# Fitting a nanobody to HmoA

A lysine on one strand of the target meets three residues of the starting binder at once, two of them aspartates. Around it lie hydrophobic strand residues and helices rich in positive charge. The target is the heme-degrading monooxygenase HmoA from Thermosporothrix, and the binder is a 126-residue nanobody.

Target sequence: MFIMQASFEVARQFEDRMQAKYRKDREAIKEAEGNIAYECWRREHDTTVEYVFVSKWEQEADFKKWISRDAHKQEHREQIQRRRAGEDDGFSVKKVLHSFELFV

Starting nanobody: QVQLVESGGGLVQAGGSLRLSCAASGNSFLVYEMGWYRQTPGSQRELVATILRLRGGSAGNTNYVDSVKGRFTISGDNAKNTVYLQMSSLKPEDTAVYYCNLEDLYDPDINPEDYWGQGTQVTVSS

Co-folded model of the target and the binder:
């Protein structure tokens, strides 16, 4: 079992972007081969909010297929293009990623 | 900060070979895609090859533009945090500046990041 924990911390004014990401990914992951579980944890800090996305997979390869899917990469590239065209509004994310194996 | 340093470019005769290297430093990304793009003056930067990386994991899927399939091979060395482009059967049309790219794939779709090297010149004489 492969486990990914991804923490994203944003300024409070950008919280709705994280919530939109969660709602979109929650629907998309239902069709992902090898996904066992997906959940999102939320906590507040003094000036920021943290969203932790936890996904569990039968194999590391299933996670790799999920993260490298064409729809995800296309959206990623479109957002990079907008930022370079000066459409960036100063949004930034502090992220911390950890992967785990199930200990048995 | 993430830095990408390309090396291995140069002048080579048609039919020859070169090996490009891209050493990454300062990245703590767990899941990312590295690759090579090339550009000639007056044109847009063109994808050449990509490789999926997982830190501490095995090498992932590779992808190539059709014009280099069978001639170019992308590979990685996790211990050195480096990717390579082995270029064989080089043609004059392969002449370009080759850029290394790193794209962090486990970013929110709403704040993606990618990084570029400064480029290395490849010149193939006829």
């Amino acid at each position: 079992m492969f486990i990914m924990q991804a923490s994203f911390e944003v300024a409070r004014q950008f919280e709705d972007r994280m919530q939109a990401k969660y709602r979109k990914d929650r629907e998309a992951i239902k069709e992902a081969e090898g996904n066992i579980a997906y959940e999102c944890w939320r906590r507040e800090h003094d000036t920021t909010v943290e969203y932790v996305f936890v996904s569990k997979w039968e194999q590391e390869a299933d996670f790799k297929k999920w993260i490298s899917r064409d729809a995800h990469k296309q959206e990623h590239r479109e957002q990079i293009q907008r930022r370079r065209a000066g459409e960036d509004d100063g949004f930034s994310v502090k992220k911390v990623l950890h992967s785990f194996e199930l200990f048995v | 900060q993430v830095q990408l340093v390309e090396s291995g470019g140069g002048l080579v005769q048609a039919g020859g070979s070169l090996r490009l290297s891209c050493a990454a430093s300062g990245n703590s990304f767990l899941v990312y895609e590295m690759g090579w793009y090339r550009q000639t003056p007056g044109s847009q930067r063109e994808l050449v090859a990509t490789i999926l990386r997982l830190r501490g994991g095995s090498a992932g899927n590779t992808n190539y533009v059709d014009s280099v399939k069978g001639r170019f091979t992308i590979s990685g060395d996790n211990a050195k945090n480096t990717v390579y482009l082995q270029m064989s059967s080089l043609k004059p049309e392969d002449t370009a500046v080759y850029y290394c790219n790193l794209e962090d794939l486990y970013d929110p779709d709403i704040n993606p990041e990618d990084y570029w090297g400064q480029g290395t010149q490849v010149t193939v004489s006829s």

Every structure and binding outcome here is a computed prediction, not a measurement. Numbering runs sequentially along each chain, without an antibody scheme. Mutated residues belong to the binder, and the residues they touch belong to the target. Each variant is compared with the parent, the best design so far.

## CDR3 and the edge of CDR2

Problem: In Ser58Trp/Pro108Trp, the CDR2 serine had a backbone hydrogen bond to target Lys64, and the CDR3 proline lay against Phe8 and Val93. Is binding predicted to strengthen or weaken?

Solution: It is predicted to weaken, and no reliable pose emerges. Two bulky rings may crowd the interface, and losing proline may loosen the loop.

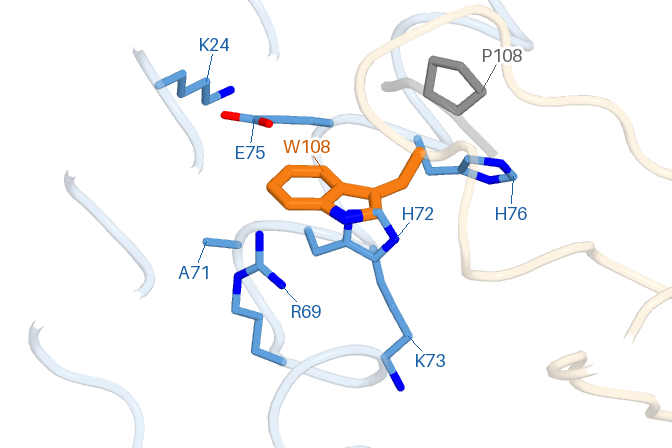
Pro108Trp, overlaid on the parent's pose near target His72, Glu75 and His76, with the old side chain gray, the new one orange and target residues blue. These views use one predicted model apiece and draw its polar contacts as dashes; only those that persist from model to model count as bonds in the text.

Problem: Ala59Ile/Asp107Glu changes a CDR2 alanine that grazes Lys64 and a CDR3 aspartate salt-bridged to Lys95. Does this make a weaker binder?

Solution: Not weaker, just about equivalent in the prediction, so the parent stays. Ile59 rests on Lys64, while Glu107 pairs with Arg69 and hydrogen-bonds to Trp66. Binder Tyr106 loses Met4 and Ala6, so gains and losses may cancel.

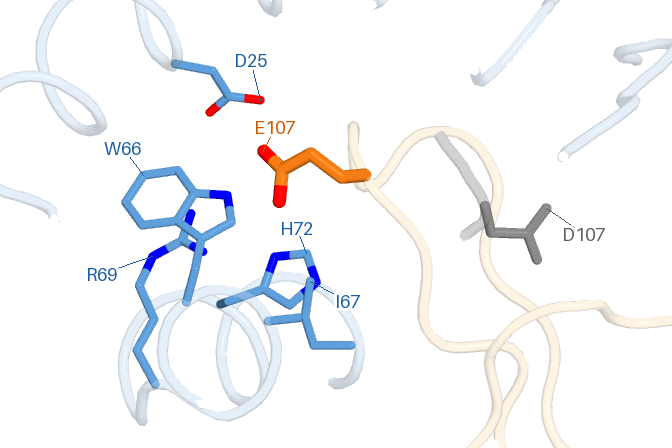
Asp107Glu near target Asp25, Trp66 and Arg69, with the parent overlaid on the new pose.

Problem: Leu105Met/Asp114Gly alters two CDR3 residues: the leucine's backbone bonds to His72, and the aspartate touches Ile80 and pairs with Arg84. Is this likely to hurt the interaction?

Solution: Yes, it is predicted to hurt, and the binder's placement becomes uncertain. Glycine cannot form the salt bridge, though methionine may share the blame.

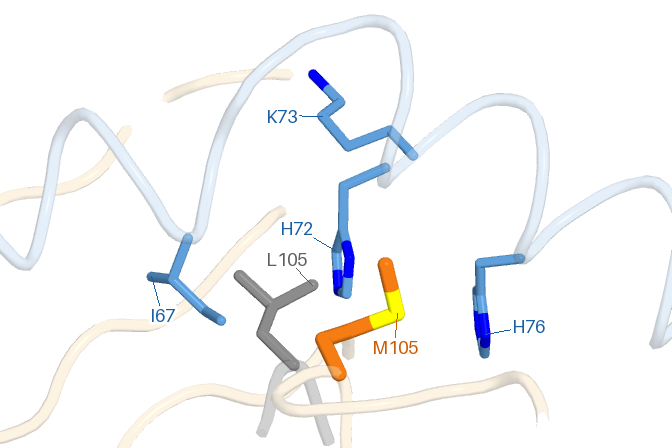
Leu105Met beside target Ile67, His72, Lys73 and His76.

Problem: Leu54Asn/Asp109Leu replaces a CDR2 leucine lying on Glu60 and Lys64, and a CDR3 aspartate bonded to Lys24 and His72 but close to acidic Asp25 and Glu75. Does predicted binding rise or fall?

Solution: It falls, with no dependable pose. Easing charge repulsion apparently does not repay the loss of a salt bridge and a hydrophobic side chain.

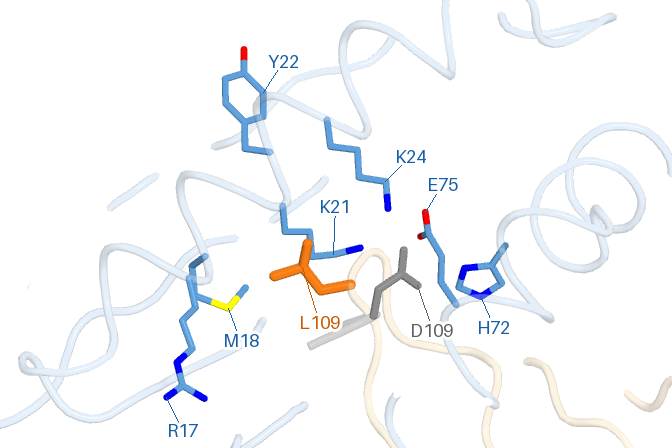
Asp109Leu on the parent's pose, near target Lys24, His72 and Glu75.

## Around Lys73 and Arg83

Problem: In Glu33Ser/Asn111Ser, the CDR1 glutamate paired with Lys73 and Arg77, while the CDR3 asparagine bonded to Arg83 and touched Phe91 and Val93. Is the variant a weaker binder?

Solution: Yes, it is predicted to be weaker, and its position is unresolved. Short, neutral serines probably cannot replace either the charge or the reach.

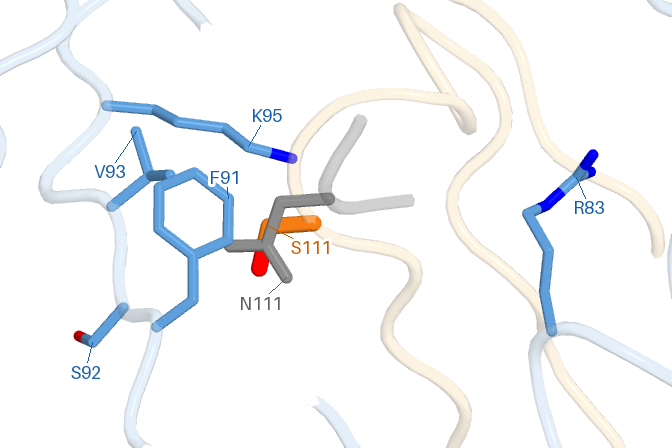
Asn111Ser near target Arg83, Phe91 and Val93.

Problem: Phe29Ala/Pro112Asp removes a CDR1 ring from Lys95 and a CDR3 proline that sits on His76, Gln79 and Ile80, its backbone bonded to Arg83. Should the interaction suffer?

Solution: Yes, the prediction worsens, and the complex cannot be modelled with confidence. Both mutations give up nonpolar surface, and a charge may sit poorly against Ile80.

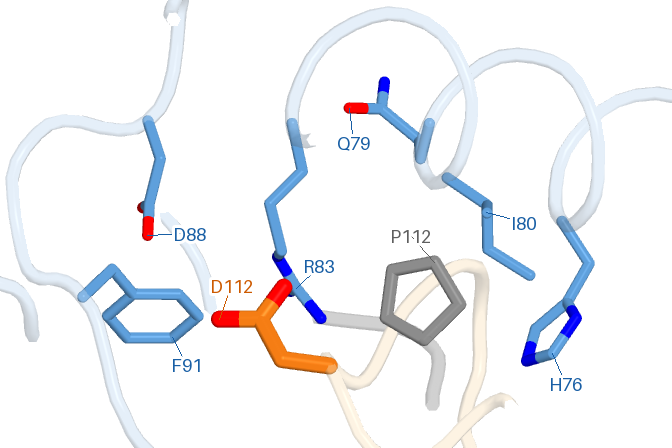
Pro112Asp on the parent's pose, by target His76, Gln79, Ile80 and Arg83.

Problem: Leu52Phe/Asn111Leu enlarges a CDR2 leucine touching Lys64 and Ser68, and replaces the asparagine bonded to Arg83. Is binding predicted to strengthen or weaken?

Solution: Neither; predicted binding stays about the same, and the parent is retained. Phe52 also reaches Ile67, while Leu111 lies on Arg83, Phe91 and Val93. Extra packing may offset the lost hydrogen bond.

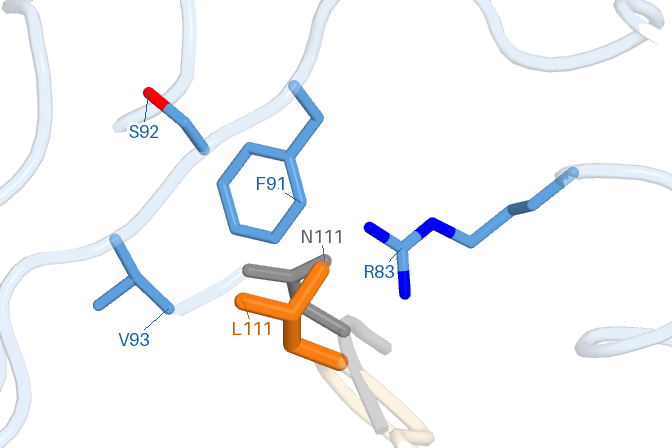
Asn111Leu beside target Arg83, Phe91 and Val93.

Problem: Leu105Tyr/Asn111Gln changes the leucine whose backbone bonds to His72 and lengthens the amide beside Arg83. Does this make a weaker binder?

Solution: Not weaker but stronger, by prediction, and this variant becomes the parent. Tyr105 lies against Ser68, Lys73 and His76 and hydrogen-bonds to the backbone of Ile67. Gln111 bonds to the backbones of Phe91 and Val93, and its own backbone bonds to Lys95. Both side chains seem to gain from reaching target backbone with a polar tip, though their contributions cannot be separated.

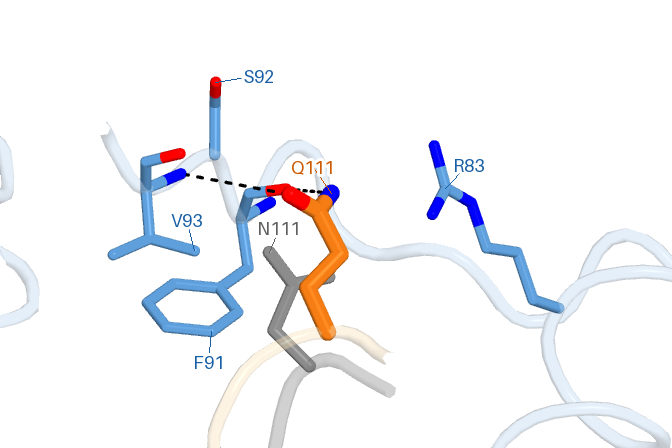
Asn111Gln with target Arg83, Phe91, Ser92 and Val93.

## The strands and neighboring helices

Problem: In the new parent, binder Asp107 pairs with Lys21, near Asp25, and binder Ile110 touches Phe8, Met18, Lys21, Val93 and Lys95. Is Asp107Gly/Ile110Phe likely to hurt?

Solution: Yes, it is predicted to hurt badly, leaving no credible pose. Glycine removes a salt bridge and may make the loop too flexible. The ring's own effect cannot be read from this pair.

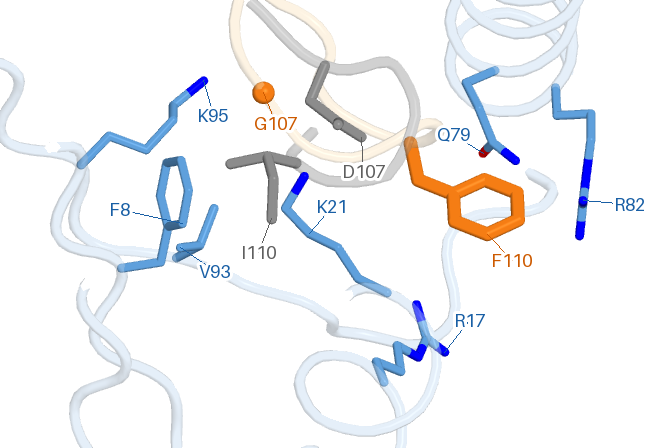
Ile110Phe and Asp107Gly on the parent's pose, near target Phe8, Lys21, Val93 and Lys95.

Problem: Leu52Thr/Tyr105Leu shortens the leucine on Lys64 and Ile67, and reverts the tyrosine on Ser68, Lys73 and His76. Which way does predicted binding move?

Solution: It weakens sharply, and the binder finds no settled position. Both replacements probably cover less of this helical surface, and leucine lacks the hydroxyl that can bond to Ile67.

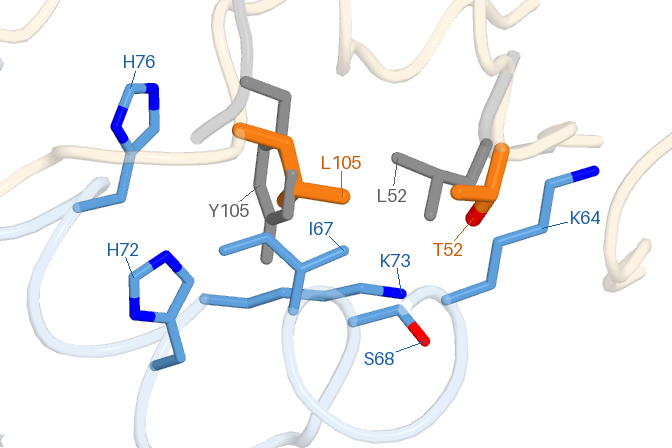
Tyr105Leu and Leu52Thr near target Lys64, Ile67, Ser68 and His76.

Problem: Asp104Glu/Asp107Gly changes two CDR3 aspartates, the first paired with Lys95 and backbone-bonded to His76, the second paired with Lys21. Is the result a weaker binder?

Solution: Yes, much weaker in the prediction, with no trustworthy pose. Asp107Gly is common to two large drops, which casts suspicion on it, although the longer Glu104 could also misplace its charge.

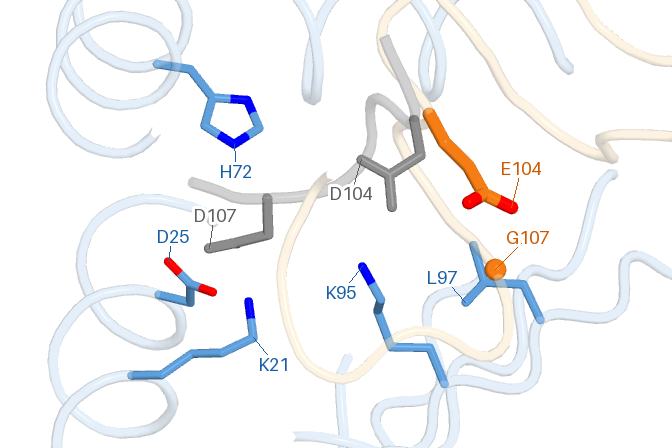
Asp107Gly and Asp104Glu on the parent's pose, with target Lys21, Asp25 and Lys95.

Problem: Tyr106Glu/Asp114Asn replaces a CDR3 ring nestled among Met4, Ala6, Phe8, Phe63, Ile67 and Leu97, and neutralizes the aspartate paired with Arg84. Is this likely to hurt?

Solution: Yes, predicted binding declines. Glu106 touches only Leu97, and Asn114 holds Arg84 by a hydrogen bond in place of the salt bridge. A carboxylate is presumably a poor match for such a hydrophobic pocket.

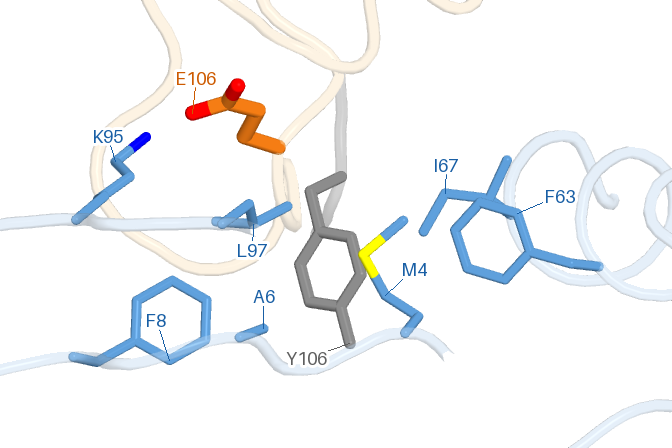
Tyr106Glu among target Met4, Ala6, Phe8, Phe63, Ile67 and Leu97.

Problem: Leu30Glu/Ile110Phe changes a CDR1 leucine on Met4, Leu97 and His98, and the isoleucine beside Phe8, Met18 and Lys21. Is binding predicted to strengthen or weaken?

Solution: It is predicted to strengthen greatly, and this variant becomes the parent. Glu30 keeps Leu97 and His98 and hydrogen-bonds to both the side chain and backbone of Ser99. Phe110 keeps Phe8, Met18 and Lys21 and reaches Phe53, while binder Asp109 gains a salt bridge to Lys21.

The ring plausibly fills the pocket better as the glutamate secures the strand, but neither is tested alone. Phenylalanine can evidently fit here, which further implicates glycine in the Asp107Gly/Ile110Phe result.

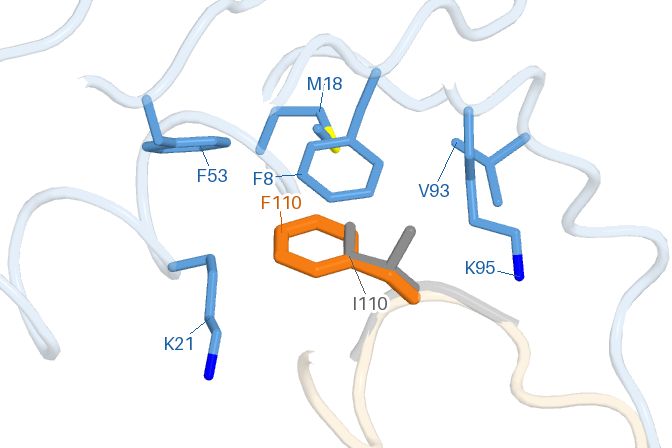
Ile110Phe among target Phe8, Met18, Lys21 and Phe53.

## Lys21 and the outer contacts

Problem: Leu54Gly/Asp109Gln strips a leucine now resting on Phe2, Glu60, Phe63 and Lys64, and neutralizes an aspartate paired with Lys21. Does this make a weaker binder?

Solution: Yes, far weaker by prediction, and the pose is uncertain. As with Leu54Asn/Asp109Leu, packing and charge disappear together, so either could be responsible.

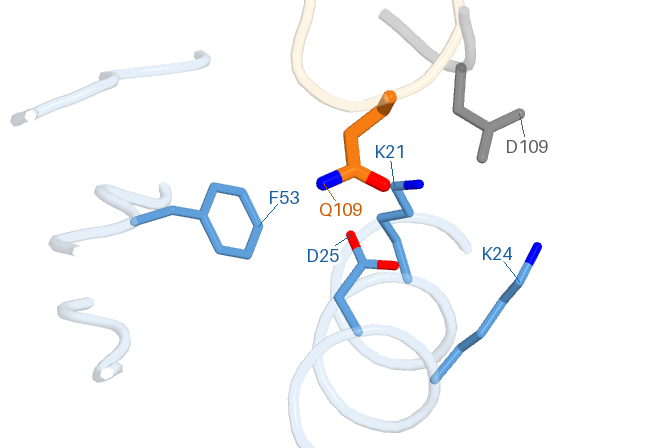
Asp109Gln on the parent's pose, near target Lys21, Lys24 and Asp25.

Problem: In Tyr105Leu/Asp114Thr, the tyrosine lay on Ile67, Ser68, Lys73 and His76, and the aspartate touched Ile80 and paired with Arg84. Should the interaction suffer?

Solution: Yes, a large loss is predicted, with no convincing placement. Both reversions to Leu105 accompany steep drops, suggesting that the tyrosine matters, but the missing charge at 114 may also count.

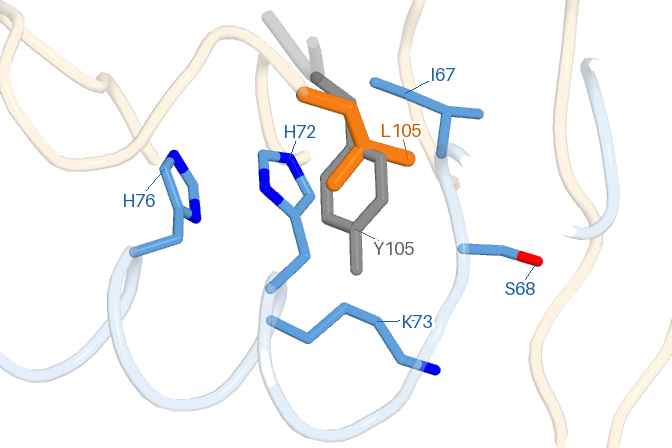
Tyr105Leu beside target Ile67, Ser68, Lys73 and His76.

Problem: Asp107Gly/Gln111Asn removes an aspartate paired with Lys21 and shortens the glutamine bonded to the backbones of Phe91 and Val93. Does predicted binding rise or fall?

Solution: It falls steeply. Gly107 only brushes His72, and Asn111 keeps just the backbone bond to Lys95, its amide apparently too short for the other partners. Binder Phe110 also loses Phe53, hinting that the effects spread along the loop.

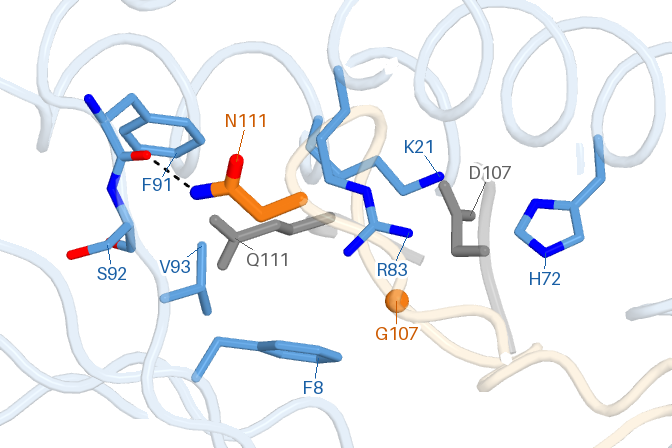
Gln111Asn and Asp107Gly with target Lys21, His72, Phe91 and Val93.

Problem: Asp109Leu/Gln111Val puts nonpolar side chains in place of the other aspartate on Lys21 and that same glutamine. Is this a weaker binder?

Solution: Yes, it is predicted to be much weaker. Leu109 still touches Lys21, and Val111 touches Arg83 and Phe91, but the salt bridge and side-chain hydrogen bonds are gone. Packing alone seems unable to replace them.

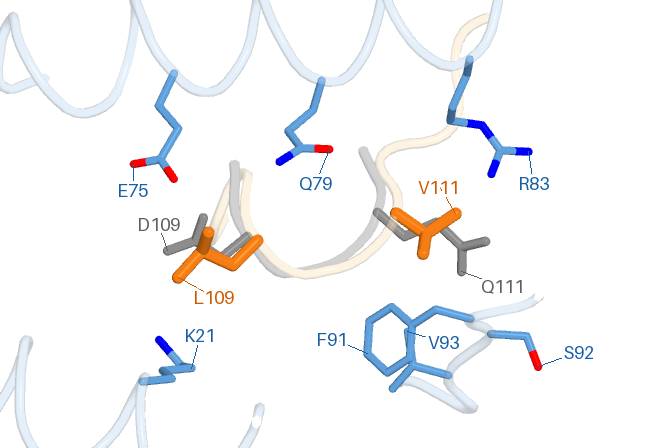
Gln111Val and Asp109Leu near target Lys21, Arg83, Phe91 and Val93.

Problem: Asp107Thr/Glu113Lys neutralizes an aspartate paired with Lys21 and reverses the charge of a CDR3 glutamate that skims Ile80 and Lys95. Is this likely to hurt?

Solution: Yes, severely in the prediction, and no reliable pose remains. Position 107 may need its charge, since threonine also accompanies a large drop, but the new lysine could equally be repelled by this basic surface.

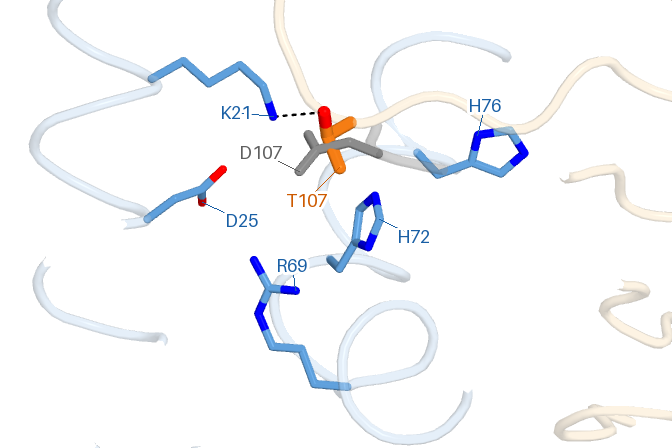
Asp107Thr near target Lys21, Asp25 and His72.

Problem: Ser58Gly/Asn101Leu changes a serine now hydrogen-bonded to Glu60 and a CDR3 asparagine with no consistent target contact. Is binding predicted to strengthen or weaken?

Solution: Neither; predicted binding holds about level, and the parent stays. Gly58 grazes Glu60 and Lys64, and Leu101 just reaches Arg77. Both positions appear peripheral.

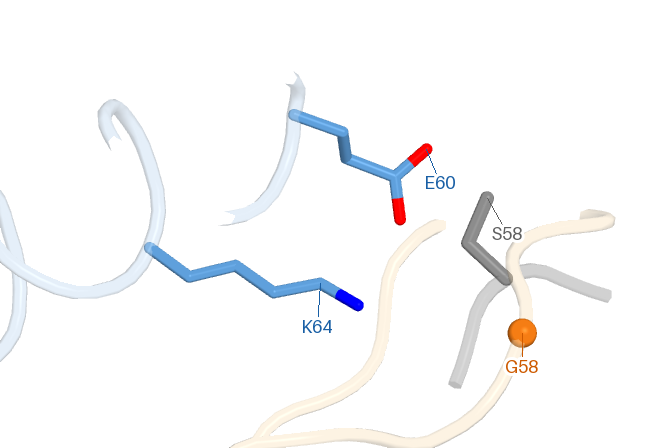
Ser58Gly beside target Glu60 and Lys64.

## The whole interface

The best design carries Leu30Glu/Leu105Tyr/Ile110Phe/Asn111Gln. It is predicted to bind far better than the starting nanobody, with moderate confidence in the modelled interface.

Final nanobody: QVQLVESGGGLVQAGGSLRLSCAASGNSFEVYEMGWYRQTPGSQRELVATILRLRGGSAGNTNYVDSVKGRFTISGDNAKNTVYLQMSSLKPEDTAVYYCNLEDYYDPDFQPEDYWGQGTQVTVSS

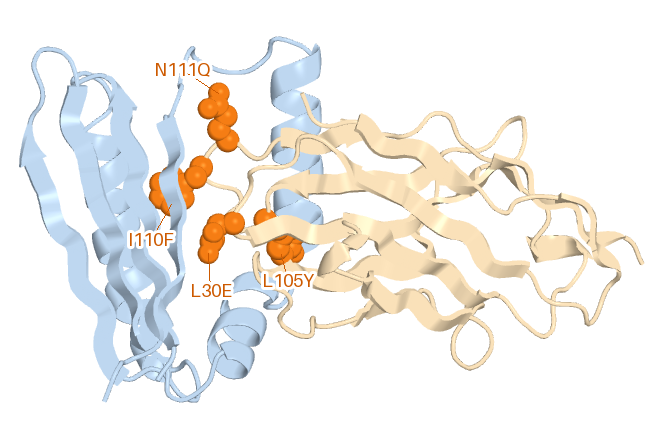
The final complex, with the target pale blue, the binder pale orange and the mutated side chains as orange spheres.

Because the mutations come in pairs, advice on any single position is an inference. The predictions favor a CDR3 with aromatic anchors: Tyr106 by target Phe8, Phe63 and Leu97, Phe110 by Met18 and Phe53, and Tyr105 between Ile67 and His76. Binder Leu52, Leu54 and Pro112 add nonpolar contact along the helices.

Around that core, the predictions favor long polar side chains that reach target backbone, namely Gln111 at Phe91 and Val93, and Glu30 at Ser99. They also favor acids facing the target's basic residues: Asp107 and Asp109 at Lys21, Asp104 at Lys95, Asp114 at Arg84, and Glu33 at Lys73.

Binder positions 58, 59 and 101 tolerate some change. The predictions argue against neutralizing the paired acids, shortening Gln111, shrinking the nonpolar contacts or putting a charge in the pocket that holds Tyr106.